A minibinder against an ATP/GTP-binding protein from Micrococcales

The target, an ATP/GTP-binding protein or possibly one domain of it, has this sequence: MNLRMGEIGSTPPTTATKPAAMGVIGLPMWLWVANRAENTTGPITRTAADGGLSVSATGTLDRITWTVTEADTGVARATVTCRGENAAGTPYDGRDNASPSPTCGIPADLNLYAGRFTLTATAYWTVEWQGAGQSGTINVPPQTNRVPVTIGELQVLLSH

The starting binder has 72 residues: MEVSPIKSVDIDDDDDDDDDNSGWVKVKLENGETFYFWAPPSQKKKIKEIVKQGKKVYLEKDGETPRLFAED

A model of the two together, with the target as the first chain:
């Protein structure tokens, strides 16, 4: 199954994707899984059969917990958990960037300060199996991915 | 602080320029460096006003508090 945290999608875009990029304070963050696949967003089912016996296992993405931490102190500034059908979020669709994500994001009122941050996504998977008259769950450790994000205070001066 | 002349500004807000990211302000400096700002609509509007004046525009880099302005 190789279940994982997928590639991080966000607004503002990460400095991993645009190295000289800067978000501006006062905008909401959209958060999503950028590479949708059966092992990043699910569900994924695998079946093994031998001699008339069959075992099926299904992996489901339960939730992703997103944390924004200050890069140099590790202090958490925001944490949000996106669950169920909203767990994978919604890719930014080009609407007004002051609009919050419809499914998964950080509201604008939590971005009070400029800084350099680490955006951490932790995916929690549930795996259930059944077969041969039995059933159970498989423990999957949380899967984590991280990217840097810079948020600044851009000033636009009409006279200088 | 460094003050750098801007070669071009590209704003992706109203022309659907095949860009899949409508929140960007792309600033290309005359020295070849490129910067991207994920800026709110009110700032994009101010930047468009400055660019429309046809005056020379500058970016003053100051860590997380950069300034964009036009000369008189």
């Amino acid at each position: 199954m190789n279940l994982r945290m997928g590639e991080i999608g966000s607004t503002p875009p990460t400095t991993a994707t645009k190295p000289a990029a800067m978000g501006v304070i006062g905008l909401p963050m959209w958060l999503w899984v950028a590479n949708r696949a059966e092992n990043t967003t699910g569900p994924i089912t695998r079946t093994a059969a031998d001699g008339g016996l069959s075992v099926s296992a299904t992996g489901t993405l339960d939730r992703i917990t997103w944390t924004v931490t200050e890069a140099d102190t590790g202090v958490a500034r925001a944490t949000v958990t996106c669950r169920g059908e909203n767990a994978a979020g919604t890719p930014y669709d080009g609407r007004d960037n002051a609009s919050p994500s419809p499914t998964c994001g950080i509201p604008a009122d939590l971005n009070l300060y400029a800084g350099r941050f680490t955006l951490t996504a932790t995916a929690y998977w549930t795996v259930e199996w059944q077969g041969a008259g039995q059933s159970g769950t498989i423990n999957v450790p949380p899967q984590t991915n991280r990217v840097p994000v810079t948020i600044g205070e851009l000033q636009v001066l009409l006279s200088h | 602080m460094e003050v750098s002349p801007i070669k071009s500004v590209d704003i992706d807000d109203d022309d659907d320029d095949d860009d899949d990211n409508s929140g960007w302000v792309k600033v290309k400096l005359e020295n070849g460096e490129t910067f991207y700002f994920w800026a709110p609509p009110s700032q994009k509007k101010k930047i468009k006003e400055i660019v429309k004046q046809g005056k020379k525009v500058y970016l003053e880099k100051d860590g997380e508090t950069p300034r964009l302005f036009a000369e008189d």

The site centers on two largely extended stretches of the target, Ala20 to Val24 and Glu153 to Leu157. The binder's fourth strand pairs with the first through backbone hydrogen bonds, its sixth strand pairs with the second, and its helix lies against target Leu154, Val156 and Leu158. All structures and binding outcomes here are computational estimates, and none has been measured. Each mutant is made from, and compared with, the best design so far.

Consider Tyr36Asn with Leu68Tyr. The pair is predicted to hurt binding severely, and no reliable complex emerges. Binder Tyr36 lies against target Lys18 and Ala21, and both changed positions supply backbone hydrogen bonds to the target. Losing a ring or adding bulk could unsettle this strand pairing, but the two effects cannot be separated.

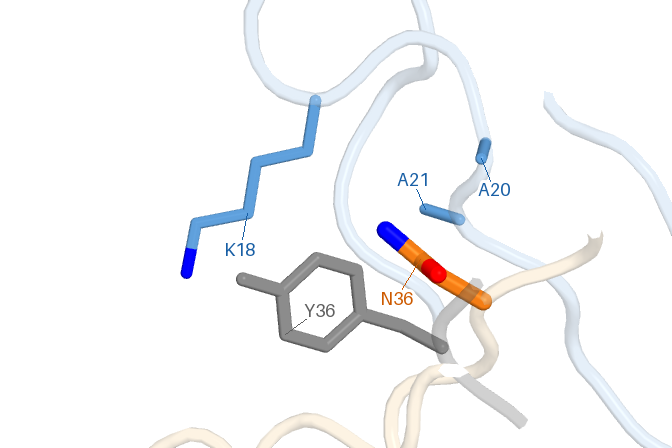
Tyr36Asn near target Lys18, Ala20 and Ala21, with the old side chain gray, the new one orange and target residues blue. Only one of the repeated predictions is pictured each time, with dashes for its possible hydrogen bonds; the text follows the consensus of the predictions, so the two can differ.

For the Arg67Leu and Phe69Ile mutant, the predicted verdict is an impaired binder, with no dependable placement on the target. In the starting design, Arg67 hydrogen-bonds to target Gln155 and touches Leu157, while Phe69 meets Leu157 and His160. The shorter aliphatic pair may cover this strand less well, though neither change is singled out.

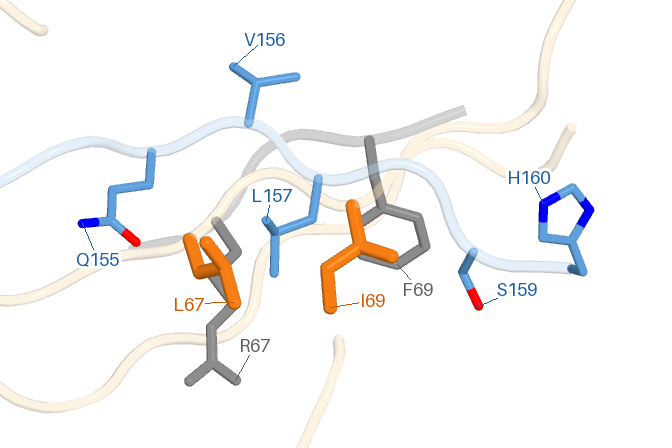
Arg67Leu and Phe69Ile beside target Gln155, Leu157 and His160.

What Gln43Asn does to predicted binding is strengthen it. This helix residue keeps its hydrogen bond to the backbone of target Leu154 and its contact with that residue, and now touches Val156 too. An amide shorter by one methylene may let the helix settle more snugly. The change is carried forward.

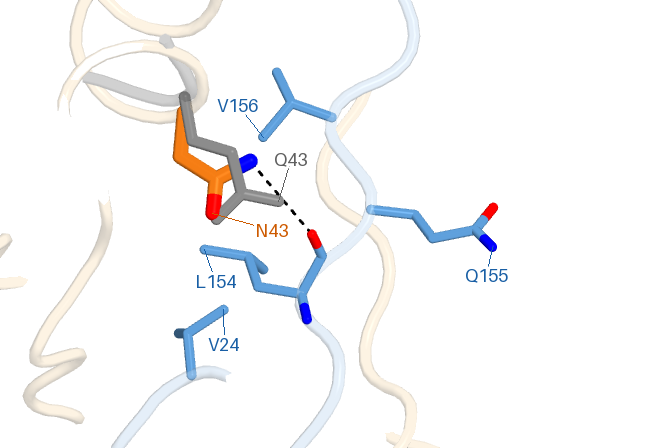
Gln43Asn with target Val24, Leu154 and Val156.

Ala39Pro with Lys46His appears highly detrimental in the prediction, which finds no convincing complex. The backbone of binder Ala39 hydrogen-bonds to target Asn97, and Lys46 lies along Val156 and Leu158. Proline restricts a loop and has no amide hydrogen to donate, while histidine lacks lysine's long aliphatic stem. Either could be responsible.

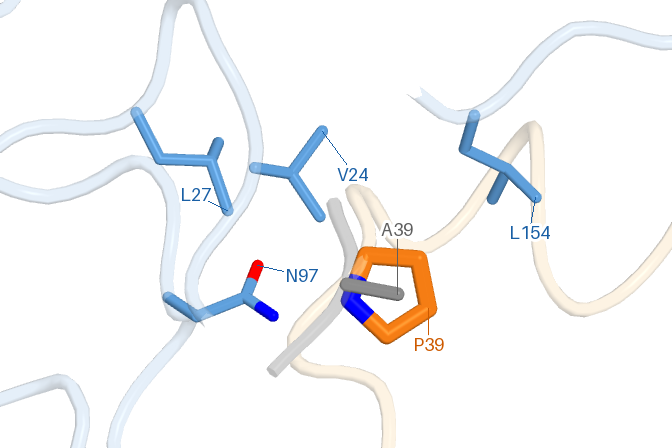
Ala39Pro with target Val24, Leu27 and Asn97.

Take Pro66Tyr with Phe69Tyr. Together they are predicted to help binding. Binder residue 66 gives up target Leu154 but keeps Met22, and adds a backbone hydrogen bond with Glu153 to its bond with Gln155. Replacing proline frees a backbone NH, which plausibly extends the strand pairing. Tyr69 keeps Leu157 and gains His160, and binder Arg67 hydrogen-bonds to Gln155. The credit is shared, and both changes stay.

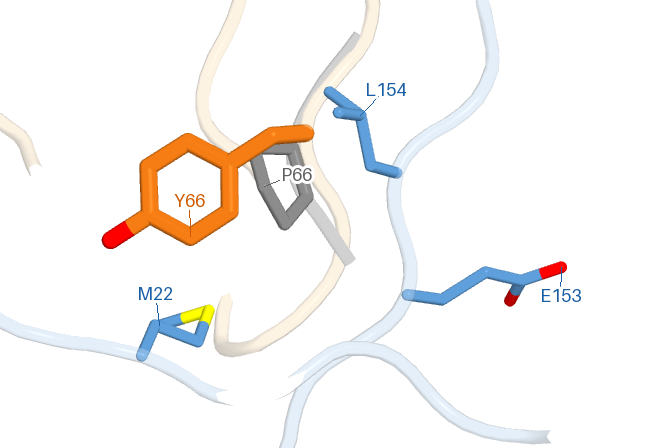
Pro66Tyr beside target Met22, Glu153 and Leu154.

The Trp38Phe and Ala70Pro mutant is computed to be a roughly equivalent binder. The smaller ring at binder position 38 retains target Thr11, Tyr92 and Asn97 but loses Pro12, Pro13, Leu27 and a backbone bond with Val24. Pro70, on the sixth strand, picks up Leu158 and Ser159. Gains and losses may cancel, and neither change is kept.

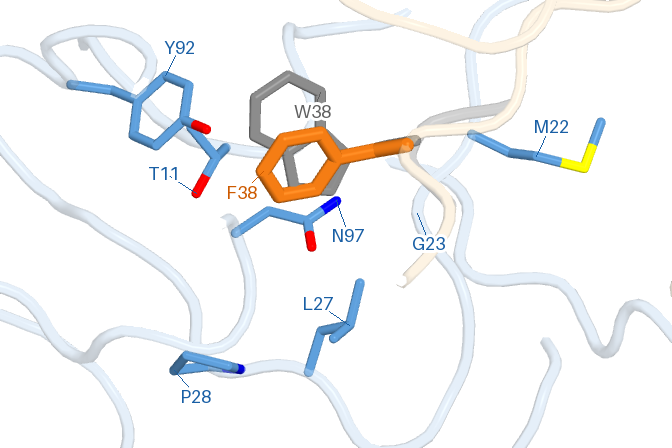
Trp38Phe among target Thr11, Leu27, Tyr92 and Asn97.

What Arg67Ile does to modelled binding is leave it much as it is. Isoleucine still touches target Gln155 and Leu157 but cannot make arginine's hydrogen bond to Gln155. That bond therefore seems dispensable, so its loss alone is unlikely to explain the Arg67Leu and Phe69Ile result. Arg67 stays.

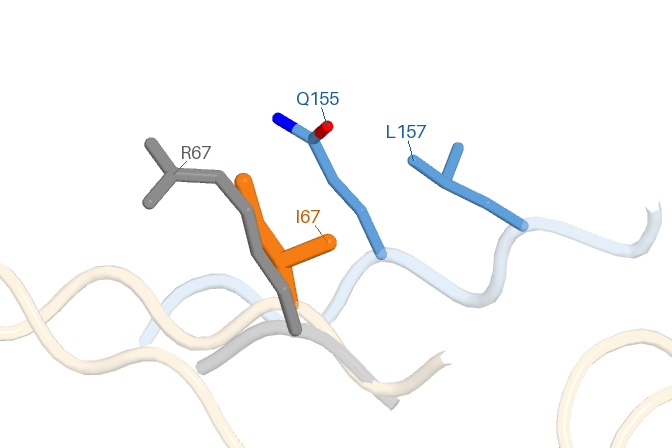
Arg67Ile against target Gln155 and Leu157.

Asp17Lys with Trp38Lys appears very damaging to predicted binding, leaving the binder without a credible position. Binder Asp17 forms a salt bridge with target Lys18, which the charge reversal would turn into repulsion. Lysine at 38 replaces a broad ring with a flexible, charged chain among target Pro12, Pro13, Leu27 and Tyr92. Both are plausible causes.

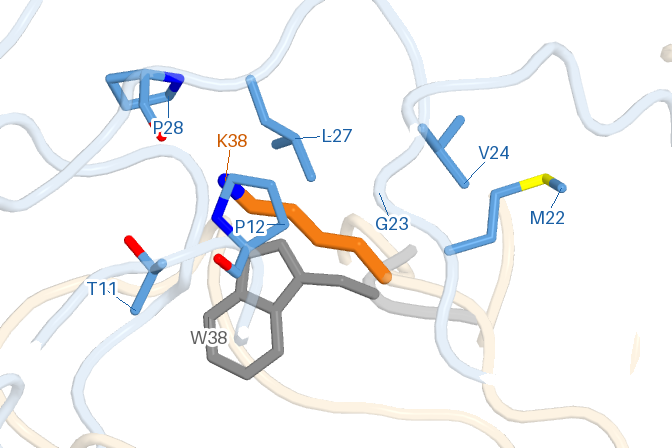
Trp38Lys, overlaid on the earlier design's pose, with target Thr11, Pro12, Val24 and Leu27.

Now consider Asp14Asn. It makes no appreciable difference to predicted binding and is not adopted. Neither side chain at this binder loop position has a lasting contact with the target, so the charge probably matters little.

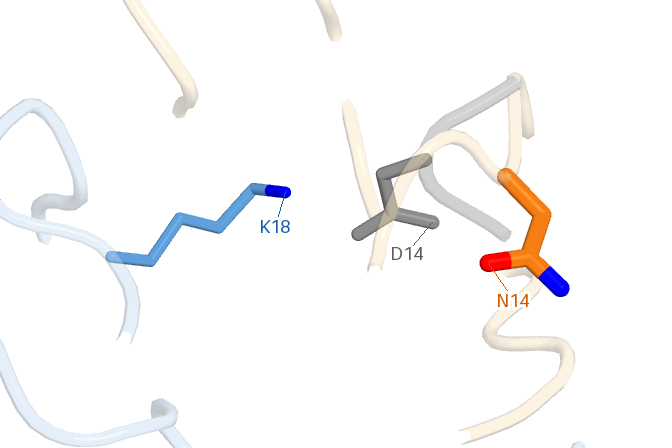
Asp14Asn and target Lys18.

For Phe37Tyr, the computed verdict is a comparable binder. The ring, on the fourth strand, still rests against target Met22 and Leu154 but no longer meets Val24. The added hydroxyl finds no partner on this nonpolar patch, and Phe37 remains.

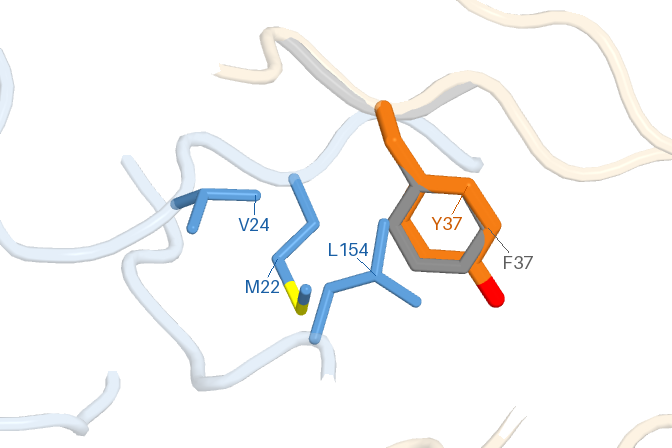
Phe37Tyr with target Met22, Val24 and Leu154.

What Trp24Gln and Glu64Phe do to expected binding is strengthen it. On the binder's third strand, Gln24 trades tryptophan's contacts with target Pro13, Lys18 and Ala21 for a hydrogen bond to Lys18. Loop residue 64 loses its salt bridge with Arg116 but keeps its backbone bond with Gli153's strand at Glu153, and the new ring spreads over Ala114, Gly115, Arg116 and Thr150. Covering this surface may be worth more than the charge pair, although Gln24 could also contribute. Both changes are carried forward, even though binder residues 37 and 38 lose touch with target Val24.

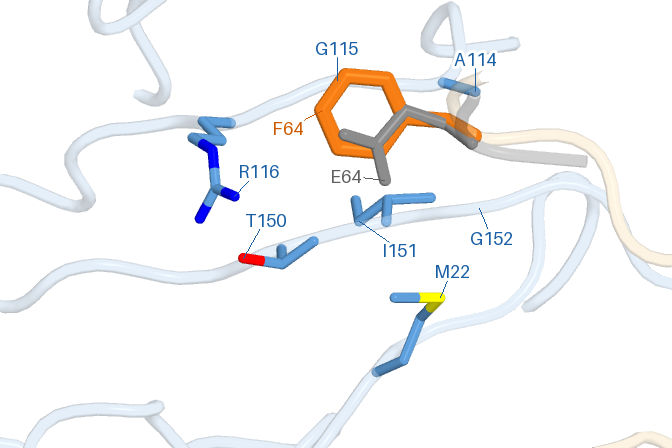
Glu64Phe with target Ala114, Gly115, Arg116 and Thr150.

Asp14Asn with Leu68Ile appears inconsequential for modelled binding. Binder residue 14 again makes no regular contact. Ile68 preserves the backbone bonds with target Gln155 and Leu157 and adds a contact with Leu154, as suits a strand-favoring residue, but brings no clear gain. Neither change is kept.

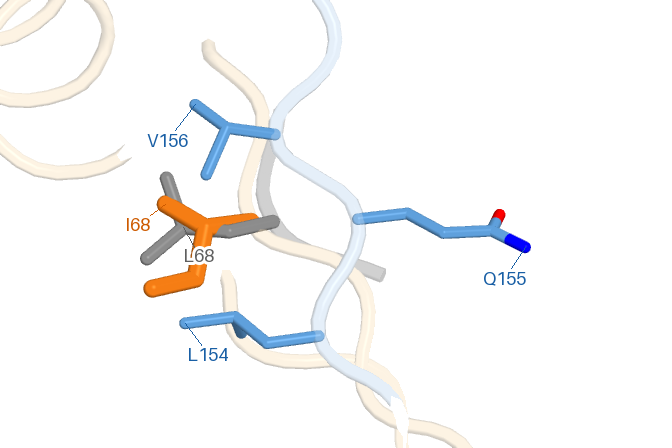
Leu68Ile along target Leu154, Gln155 and Val156.

Take Pro40Met. It is predicted to hurt binding. In the loop leading to the binder's helix, proline touches target Val24 and Leu27, whereas methionine retains only Leu27. Binder Asn43 also loses its nonpolar contact with Leu154, and new contacts with target Gly23 and Ala98 do not compensate. The rigid ring probably both fills this spot and positions the helix.

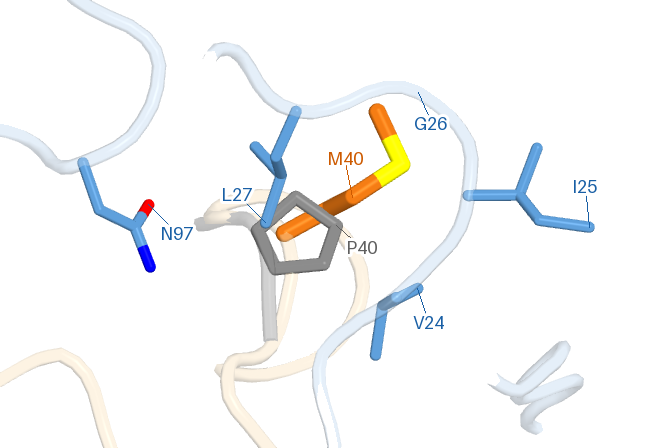
Pro40Met near target Val24, Leu27 and Asn97.

The Trp38Phe and Ile50Leu mutant comes out as an equivalent binder in the calculation. Phe38 loses target Pro13 and gains Leu27, holding its other contacts, while Leu50 on the helix meets Leu158 as isoleucine does. These conservative changes seem to preserve the nonpolar fit, and neither is adopted.

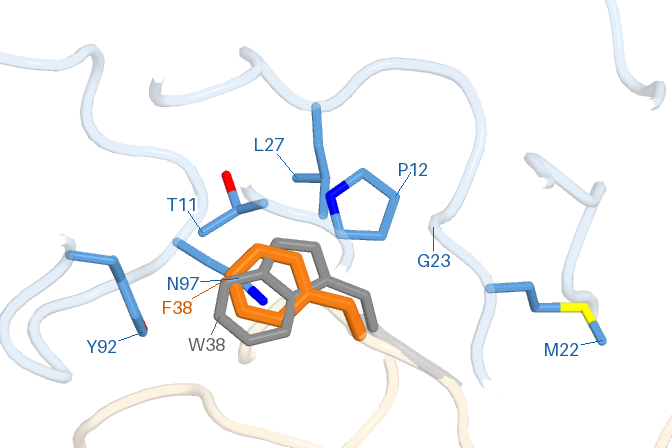
Trp38Phe with target Thr11, Pro12, Leu27, Tyr92 and Asn97.

What Asp19Pro and Trp38Phe do to predicted binding is leave it about level. Binder loop residue 19 has no persistent target contact before or after. Phe38 releases target Pro12 and Pro13 but keeps Thr11, Tyr92, Asn97 and the backbone bond with Met22. A smaller aromatic ring again seems sufficient, though the best design so far is unchanged.

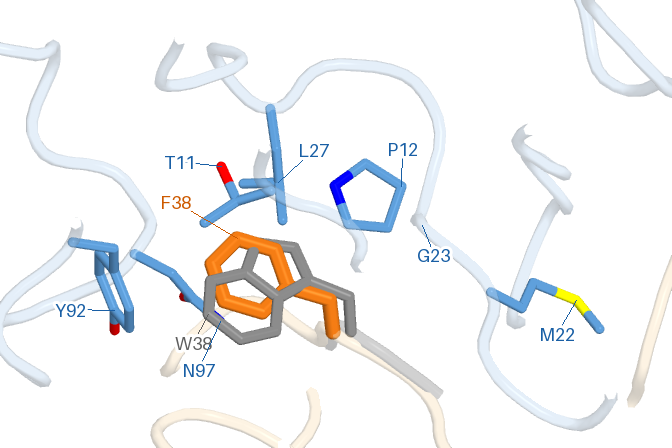
Trp38Phe among target Thr11, Pro12, Met22, Tyr92 and Asn97.

Asp19Pro with Ala70Pro appears detrimental to computed binding. Pro19 stays clear of the target, and Pro70 gains Leu158 and Ser159. Elsewhere, binder Gln24 loses its bond to target Lys18, Trp38 loses Pro13 and Arg67 loses Leu157, while binder Asp18 and Gln53 make new polar contacts. Each proline is tolerated alongside Trp38Phe, and the contacts do not clearly explain why this pairing fares worse.

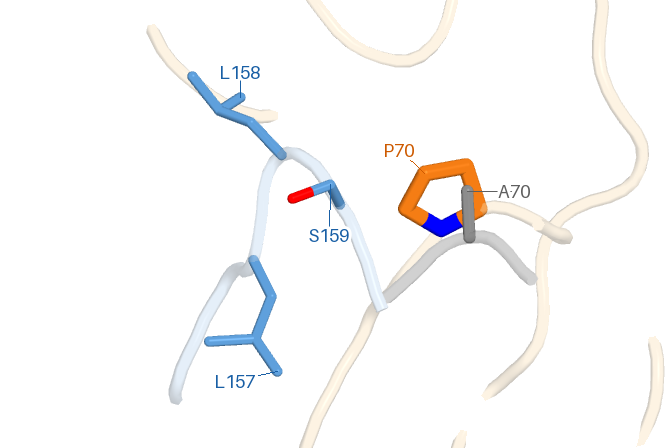
Ala70Pro beside target Leu157, Leu158 and Ser159.

Consider Phe64Tyr. It is not expected to change binding noticeably. Tyrosine covers the same target residues, Ala114, Gly115, Arg116 and Thr150, and adds a hydrogen bond to Arg116. An exposed bond competes with water and may gain little, suggesting that the ring does most of the work. Phe64 stays.

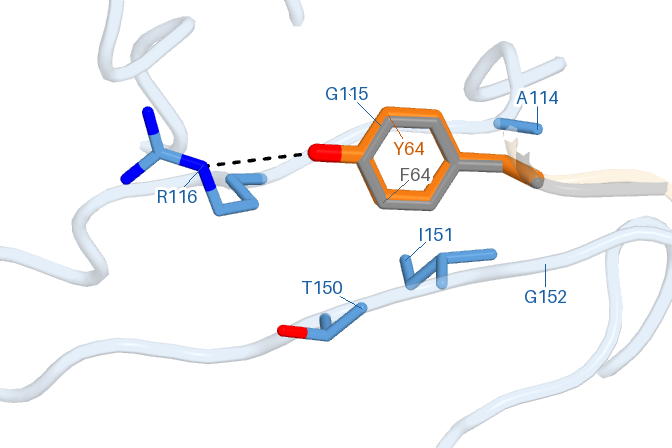
Phe64Tyr over target Ala114, Gly115, Arg116 and Thr150.

For Pro40Val with Ile50Leu, the predicted verdict is a badly impaired binder. Leu50 still meets target Leu158, but Val40 loses Val24, and binder Asn43 loses its nonpolar contact with Leu154. These losses match those of Pro40Met, and Ile50Leu is tolerated in another pairing, so removing the proline is the likelier cause.

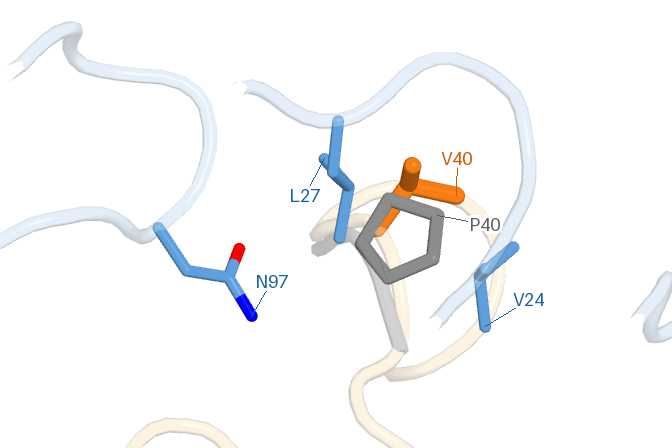
Pro40Val with target Val24, Leu27 and Asn97.

What Asp19Pro and Ile47Thr do to predicted binding is weaken it. Residue 19 remains out of contact. On the binder's helix, Ile47 rests against target Val156, which the smaller, more polar threonine only grazes. Binder Leu68 now reaches Val156 and Trp38 regains its backbone bond with Val24, without making up the difference. Poorer nonpolar cover is a reasonable explanation, but Asp19Pro may contribute.

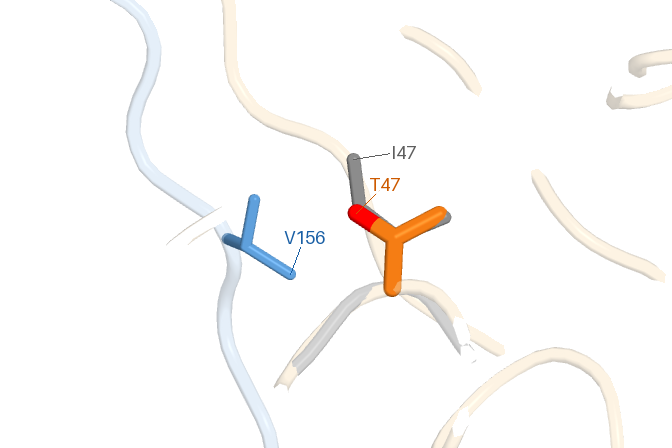
Ile47Thr and target Val156.

The best design overall carries Trp24Gln, Gln43Asn, Glu64Phe, Pro66Tyr and Phe69Tyr. It is predicted to bind far better than the starting design, with a confidently modelled interface.

Its sequence is: MEVSPIKSVDIDDDDDDDDDNSGQVKVKLENGETFYFWAPPSNKKKIKEIVKQGKKVYLEKDGFTYRLYAED

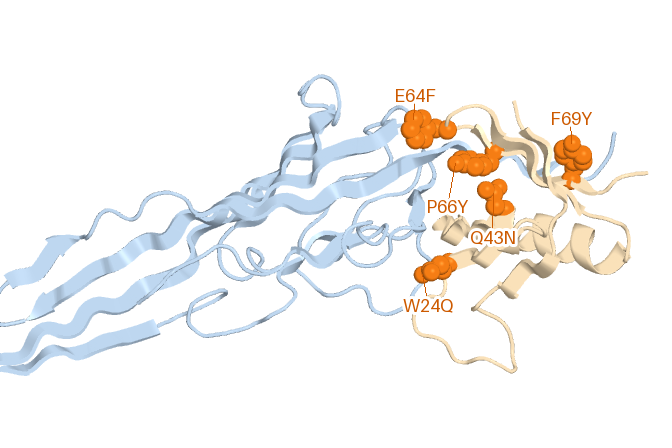
The final complex, with the target pale blue, the binder pale orange and side chains that differ from the start as orange spheres.

The predictions favor a binder that pairs its backbone with both target stretches, through binder residues 36 and 38 on one side and 64, 66 and 68 on the other. They favor an aromatic ring at 38, against target Thr11, Tyr92 and Asn97, and another at 64, over Ala114 to Arg116 and Thr150. Tryptophan or phenylalanine serves at 38, and phenylalanine or tyrosine at 37 and 64. Tyrosines at 66 and 69 are favored as a pair, the first with a backbone NH free for strand pairing, and Gln24 is favored together with Phe64. Position 40 is best left as proline, against target Val24 and Leu27. The helix does best with the short amide of Asn43 at the backbone of target Leu154, and with nonpolar side chains at 47 and 50 over Val156 and Leu158.

The clearest thing to avoid is replacing Pro40. On the weaker evidence of paired changes, the predictions also disfavor losing the rings at 36, 38 or 69, placing proline at 39 or threonine at 47, adding bulk at 68, putting histidine at 46 and reversing the charge at 17. The charge at binder position 14 and the side-chain hydrogen bonds available at 64 and 67 appear to matter little.